The target, a phosphatase from Gammaproteobacteria: MMQKNGNVVSLKNFQSASRQAALDDISAQAFMFLREQAQENKLPMRDVLLEHLLGIALVIKAVEGQDESARVLREIAQQINGDPTT

The starting design, a 92-residue minibinder: SELNKKILALYKKIARKNRAGVPSEELYPLIRELVALMKKRAEMMPDDEVGEIKKERIYEMLKIVEEDVKNGGPVDKEFLAMLFHVVVLLFS

Folding the sequences together gives this model.
């Protein structure tokens, strides 16, 4: 009996898309919480976001190490800048 | 809401004492209490995918915090950032 491959839509592919949607929702919820805190404390939203960005980098360093934290920040900066030669 | 207030107040107390120069070892009992409250709050997360991702991340970070406390690690900016990130996940 031959086993067929490649036609199965795996549960892991569905979970990956659902996981990304959940990650986006978590990010939006965190932003709304930070906005509430900025309003309550009469702080510029930019300052709150920059301090939180530093905090995120420190968390990544604590969990995954300094090299990974630096690599992630460089990749984000590159994505924002794009490729100027194309 | 009452648990959320306790968690936020205790986090702020730890951060204030740390900024005032209180030695890390004197903060550990407060940090243990905060971790216990955070775990209790995390168990109240919904059983949907958002809640599952939040719980997984929260427990991962709290395990690191507990290990640091066990090993006498300093309550530095990185340590406090771990605790605050848990606050953000719990309250968002």
């Amino acid at each position: 009996m031959m086993q067929k491959n490649g036609n199965v839509v795996s549960l892991k592919n569905f979970q990956s898309a659902s996981r990304q949607a959940a990650l986006d929702d978590i990010s939006a919820q965190a932003f709304m919480f930070l906005r509430e805190q900025a309003q309550e404390n009469k702080l510029p939203m930019r300052d709150v976001l920059l301090e939180h960005l530093l905090g995120i980098a420190l968390v990544i360093k604590a969990v995954e190490g300094q090299d990974e934290s630096a690599r992630v920040l460089r990749e984000i900066a590159q994505q924002i800048n794009g490729d100027p030669t194309t | 809401s009452e648990l959320n207030k306790k968690i936020l107040a205790l986090y702020k107390k730890i951060a204030r004492k740390n900024r005032a120069g209180v030695p890390s070892e004197e903060l550990y009992p407060l940090i243990r209490e905060l971790v216990a409250l955070m775990k209790k709050r995390a168990e109240m997360m919904p059983d949907d995918e958002v809640g599952e991702i939040k719980k997984e991340r929260i427990y991962e970070m709290l395990k690191i915090v507990e290990e640091d406390v066990k090993n006498g690690g300093p309550v530095d900016k990185e340590f406090l950032a771990m605790l605050f990130h848990v606050v953000v996940l719990l309250f968002s």

The site lay on two helical stretches of the target, Ser18 to Gln37 and Glu51 to Val63. It was largely hydrophobic, built around Ile26, Phe33, Leu58, Val59 and Val63, with polar groups at Ser18, Gln29, Glu51 and Lys61. The binder met it with helices 3 and 4. All structures, and whether each substitution helped or hurt binding, came from computation and were not checked by experiment.

## Lys77 to Val

Changing binder Lys77 to Val, in helix 4, ranked lower than the start. The lysine had formed a salt bridge with target Glu51 and lain against Leu58. The variant could not be placed reliably, but a short, uncharged valine would be expected to forfeit that pairing.

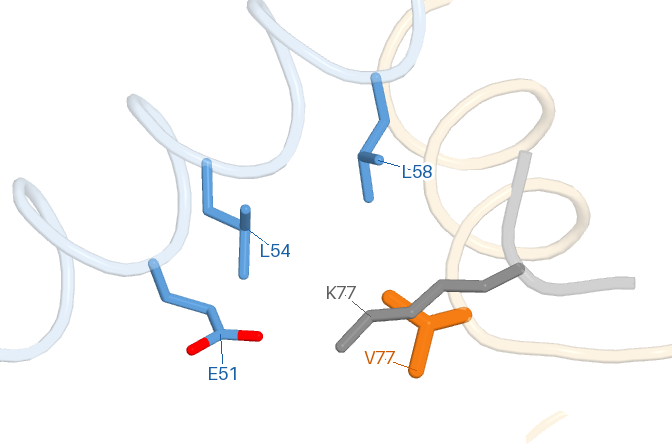
Lys77 to Val, with the old side chain gray, the new one orange, and target Glu51, Leu54 and Leu58 blue. Here and below, any dashes link polar atoms that lie close in one sampled model; the discussion ignores those that don't recur across predictions.

## Glu60 to Lys

Glu60 to Lys, in helix 3, ranked level with the start and was not kept. Lysine rested against target Val63, which glutamate had only grazed, but neither the closer contact nor the reversed charge made an evident difference.

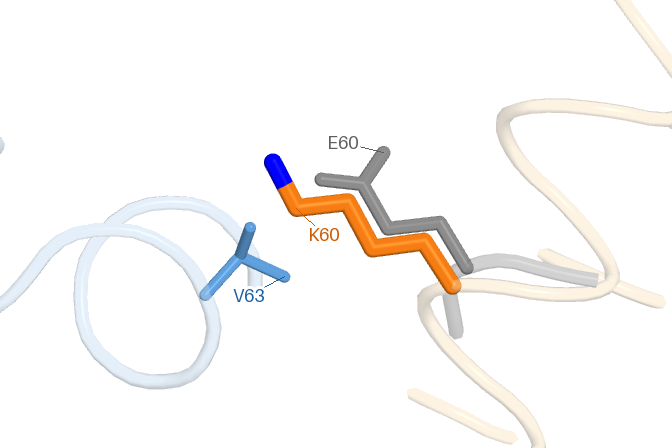
Glu60 to Lys beside target Val63.

## Glu78 to Asp

Glu78 to Asp, in helix 4, was inferior to the start by the score. Glutamate had touched target Ala62 and hydrogen-bonded to its backbone. Aspartate, one methylene shorter, may have lacked the reach, though there was no dependable model to show it.

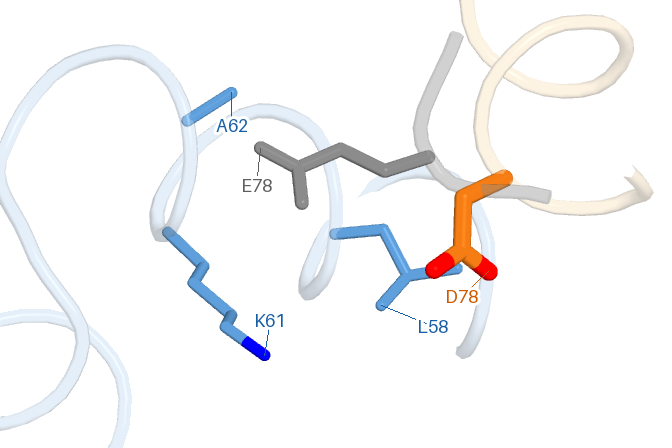
Glu78 to Asp with target Leu58, Lys61 and Ala62.

## Lys54 to Leu

With Lys54 to Leu, in helix 3, the design ranked below the start. Lysine had leaned on target Ile26 and hydrogen-bonded to Gln29. Leucine could offer only hydrophobic contact, so the polar tip may have mattered, but the variant's placement was uncertain.

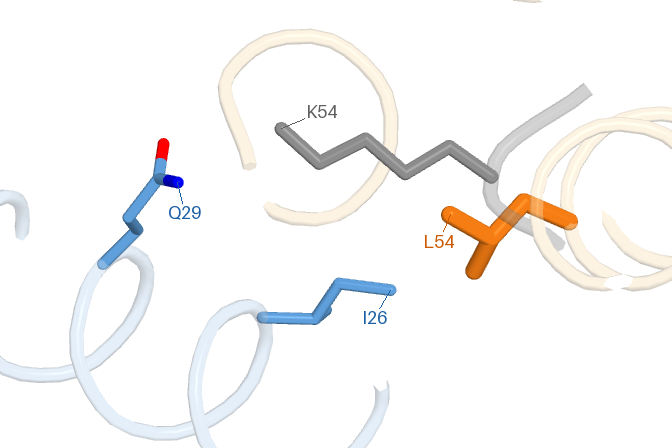
Lys54 to Leu near target Ile26 and Gln29.

## Met61 to Val

Met61 to Val, in helix 3, ranked far higher than the start and became the best design so far. Methionine had packed against target Val59, whereas valine only brushed Val59 and Val63. Elsewhere, binder Glu78 gained a salt bridge to target Lys61, binder Glu60 settled on Val63, and binder Met82 left Val59 and Val63. The smaller side chain plausibly let the helices seat differently.

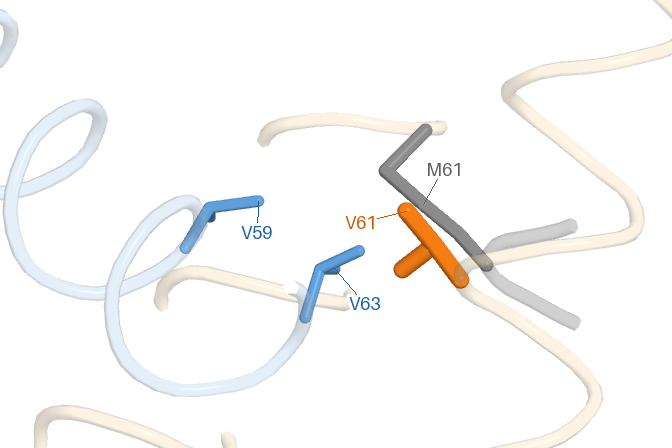
Met61 to Val facing target Val59 and Val63.

## Arg57 to Ile

On the Val61 design, Arg57 to Ile in helix 3 was far inferior by the score. Arginine had skimmed target Val59, Ile60, Val63 and Glu64. Isoleucine made no lasting contact, although binder Lys54 regained its hydrogen bond to target Gln29. These small shifts did not explain so large a drop.

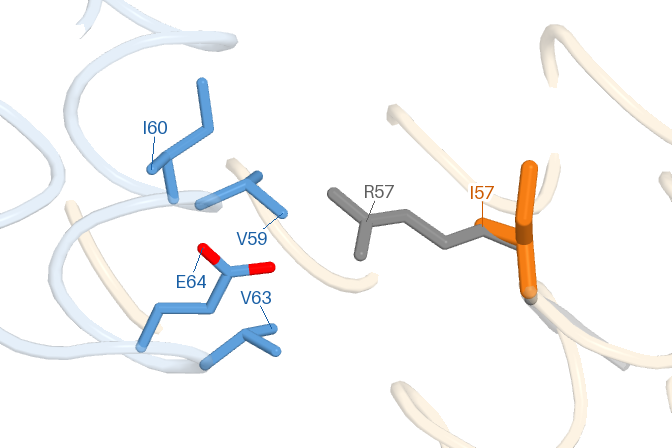
Arg57 to Ile with target Val59, Ile60, Val63 and Glu64.

## Ala81 to Trp

Ala81 to Trp, in helix 4, ranked far lower than the Val61 design. Alanine had fitted against target Gly55 and Leu58, where glycine's lack of a side chain allowed a close approach. No reliable complex emerged, and the indole probably had no room.

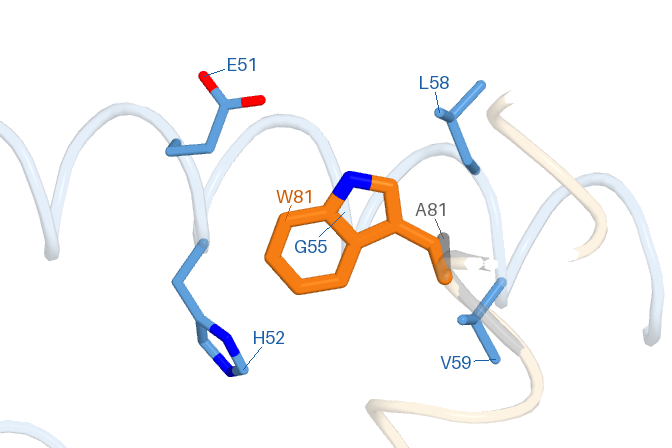
Ala81 to Trp among target Glu51, His52, Gly55, Leu58 and Val59.

## Met82 to Val

Changing Met82 to Val, in helix 4, put the design far below the best so far. The side chain traded target Ala62 for Leu58 and Val59. Among other shifts, binder Lys77 lost target Leu54 and Leu58, and binder Glu78 moved its packing from Ala62 to Leu58. This suggested that the short, branched residue seated helix 4 less favorably.

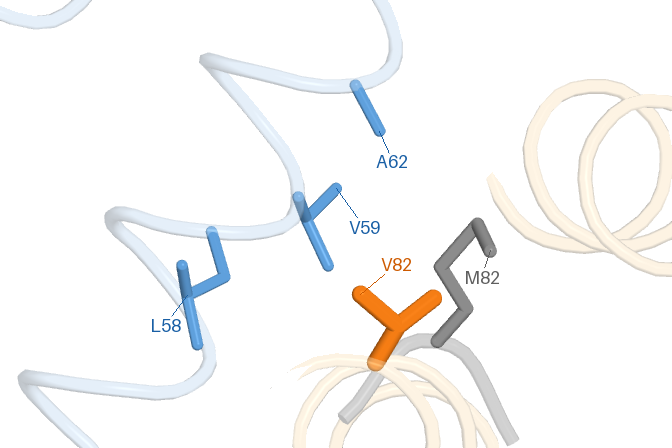
Met82 to Val beside target Leu58, Val59 and Ala62.

## Val61 to Leu

Val61 to Leu ranked lower, so valine stayed. Both residues made only glancing contact with target Val59 and Val63, but with leucine, binder Glu60 came away from Val63. Taken with the methionine result, this suggested that the position suited a compact side chain.

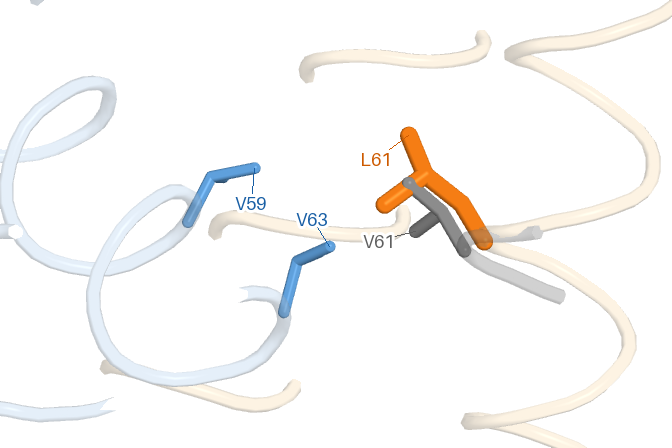
Val61 to Leu facing target Val59 and Val63.

## Arg57 to Glu

Arg57 to Glu was superior by the score and joined Val61 in the best design so far. Like isoleucine, glutamate held no steady target contact, and the bond from binder Lys54 to target Gln29 returned. Binder Glu60 also lost target Val63. The contacts therefore did not explain the gain. Perhaps glutamate suited the binder's own helix, while hydrophobic, β-branched isoleucine did not.

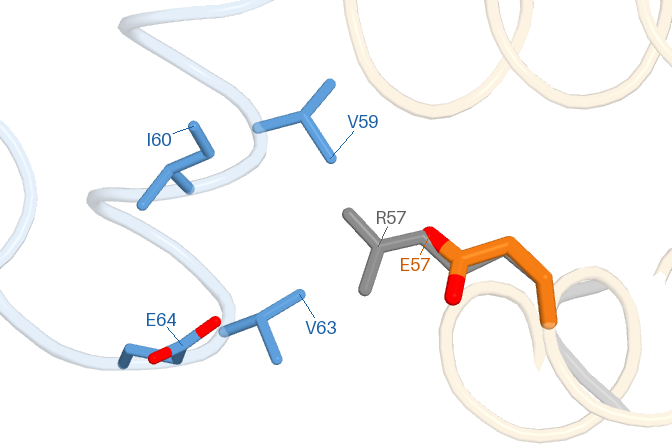
Arg57 to Glu with target Val59, Ile60, Val63 and Glu64.

## Val87 to Ile

Val87 to Ile, in helix 4, ranked about the same as the Glu57 design and was set aside. Either residue lay against target Phe33. With isoleucine, binder Phe84 lost its contact with that ring, so the extra carbon seemed only to redistribute the packing.

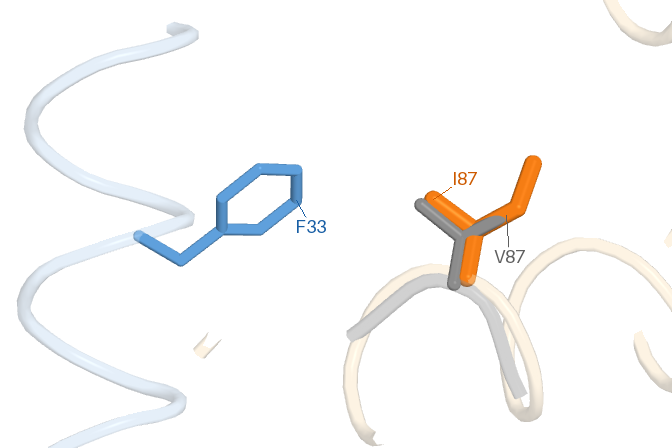
Val87 to Ile beside target Phe33.

## Glu56 to Asp

Shortening Glu56 to Asp, in helix 3, left the ranking essentially unchanged, and glutamate stayed. Neither acid engaged the target consistently. Binder Glu60 recovered its contact with target Val63 without apparent benefit.

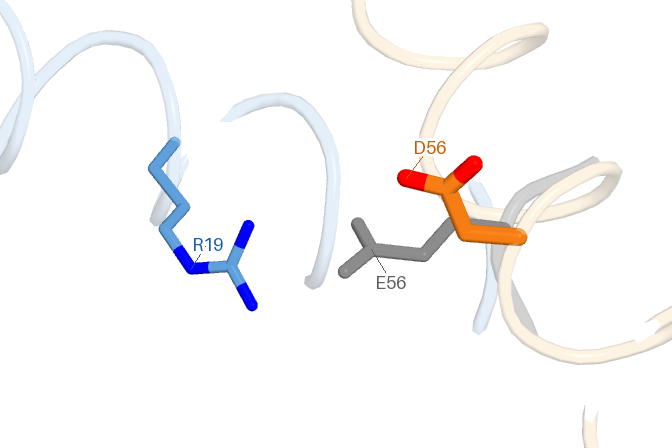
Glu56 to Asp with target Arg19.

## Phe91 to Asn

Phe91 to Asn, at the end of helix 4, ranked higher and was carried forward with Val61 and Glu57. Asparagine still touched target Phe33, while binder Glu60 gained target Val63 and binder Lys54 lost its bond to target Gln29. A small polar residue may have suited the helix end better, though the contacts gave no clear cause.

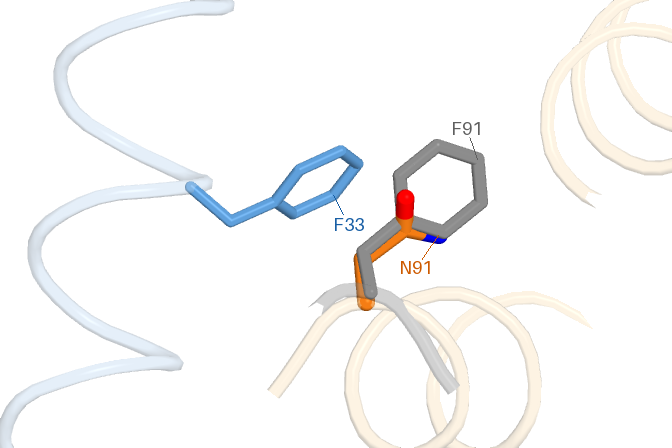
Phe91 to Asn next to target Phe33.

## Val88 to His

Val88 to His, in helix 4, was far inferior by the score to the Asn91 design. Valine had nestled against target Ala30 and Phe33. Histidine kept Phe33 but exchanged Ala30 for His52, and binder Val87 lost Phe33. The larger, polar ring probably fitted this hydrophobic patch poorly.

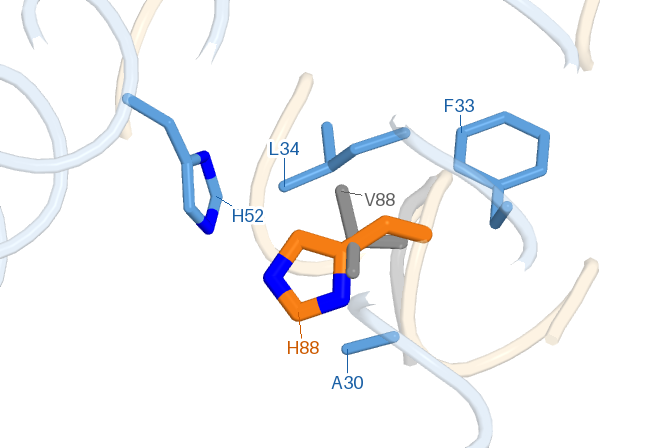
Val88 to His among target Ala30, Phe33, Leu34 and His52.

## Val50 to Ile

Val50 to Ile, in helix 3, ranked on a par with the best design so far and was not retained. Isoleucine kept target Ala22 and Ile26 and also reached Asp25, a charged residue that presumably offered little to an added methyl group.

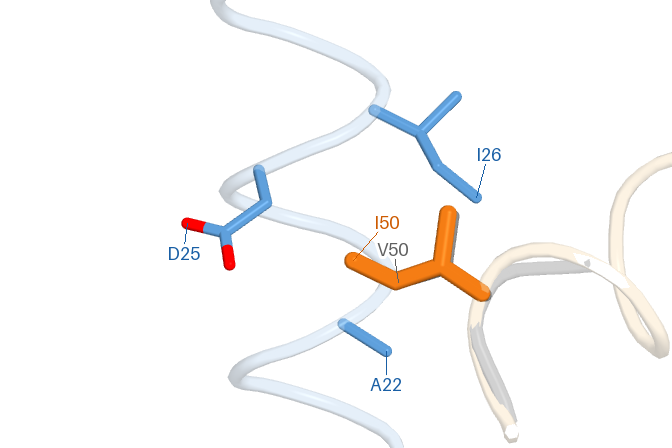
Val50 to Ile with target Ala22, Asp25 and Ile26.

## Phe84 to Tyr

The design carrying Phe84 to Tyr, in helix 4, was comparable by the score, so phenylalanine remained. Tyrosine held target Leu34 but lost Phe33, while binder Val88 picked up target His52. The hydroxyl appeared to be tolerated.

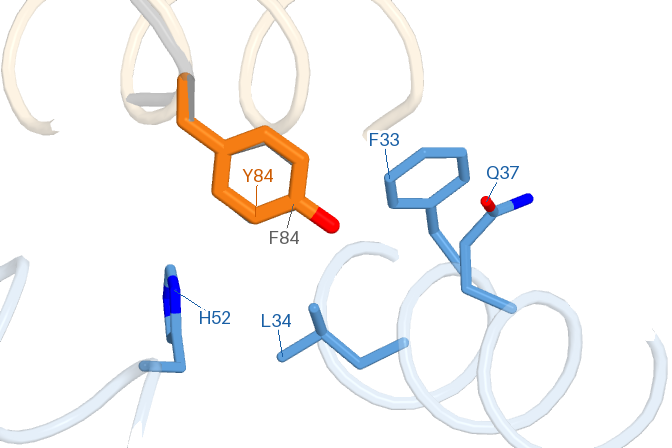
Phe84 to Tyr near target Phe33, Leu34, Gln37 and His52.

## Ile64 to Leu

Ile64 to Leu, in helix 3, ranked alongside the best design so far and was not adopted. Leucine kept target Val63 and added Ala62, and either isomer seemed adequate for this hydrophobic surface.

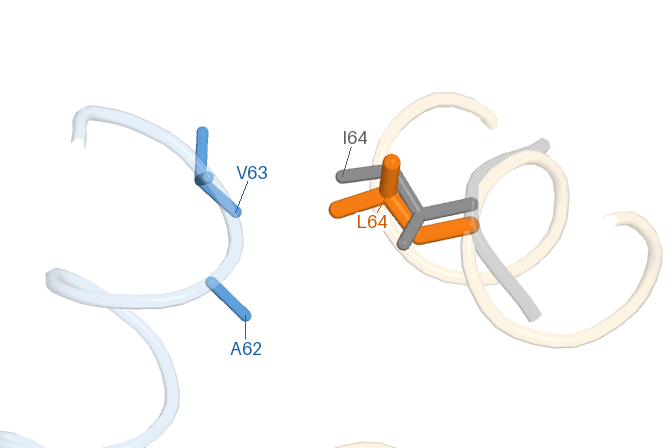
Ile64 to Leu beside target Ala62 and Val63.

## The final design

The overall best combined Arg57 to Glu, Met61 to Val and Phe91 to Asn. It ranked far higher than the start, and its interface was predicted with confidence.

Its sequence: SELNKKILALYKKIARKNRAGVPSEELYPLIRELVALMKKRAEMMPDDEVGEIKKEEIYEVLKIVEEDVKNGGPVDKEFLAMLFHVVVLLNS

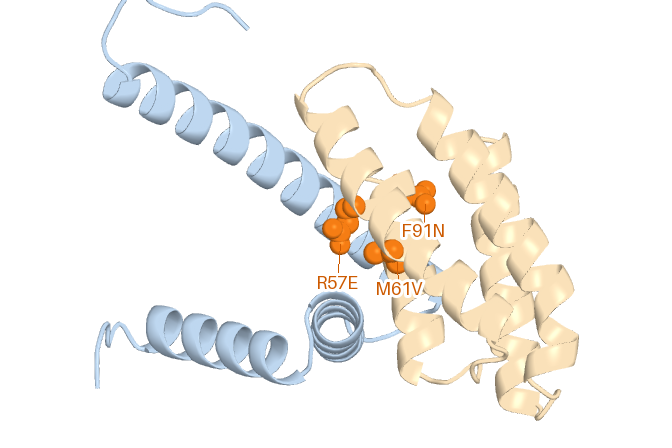
The final complex, with the target pale blue, the binder pale orange, and the substituted Glu57, Val61 and Asn91 as orange spheres.

## What the target wanted

The predictions favored a closely fitted, mostly hydrophobic face. On helix 3, binder Val50 and Ile53 covered target Ile26, and binder Ile64 met target Val63. On helix 4, binder Ala81 faced target Gly55, binder Met82 and His85 met target Ala62 and Val59 respectively, and binder Phe84, Val87 and Val88 gathered around target Phe33. Compact residues were preferred at binder positions 61, 81 and 88, and the longer methionine at 82.

Around that face, the models favored long charged side chains: binder Lys77 and Glu78 paired with target Glu51 and Lys61, and binder Lys54 lay along target Ile26. Glutamate did best at 57 and asparagine at 91, for less certain reasons.

The changes predicted to be worth avoiding were bulk at 61 or 81, histidine at 88, isoleucine at 57, valine at 82, and shorter replacements at 54, 77 or 78. Conservative substitutions at 50, 56, 64, 84 and 87, and charge reversal at 60, made little difference even when they added a contact.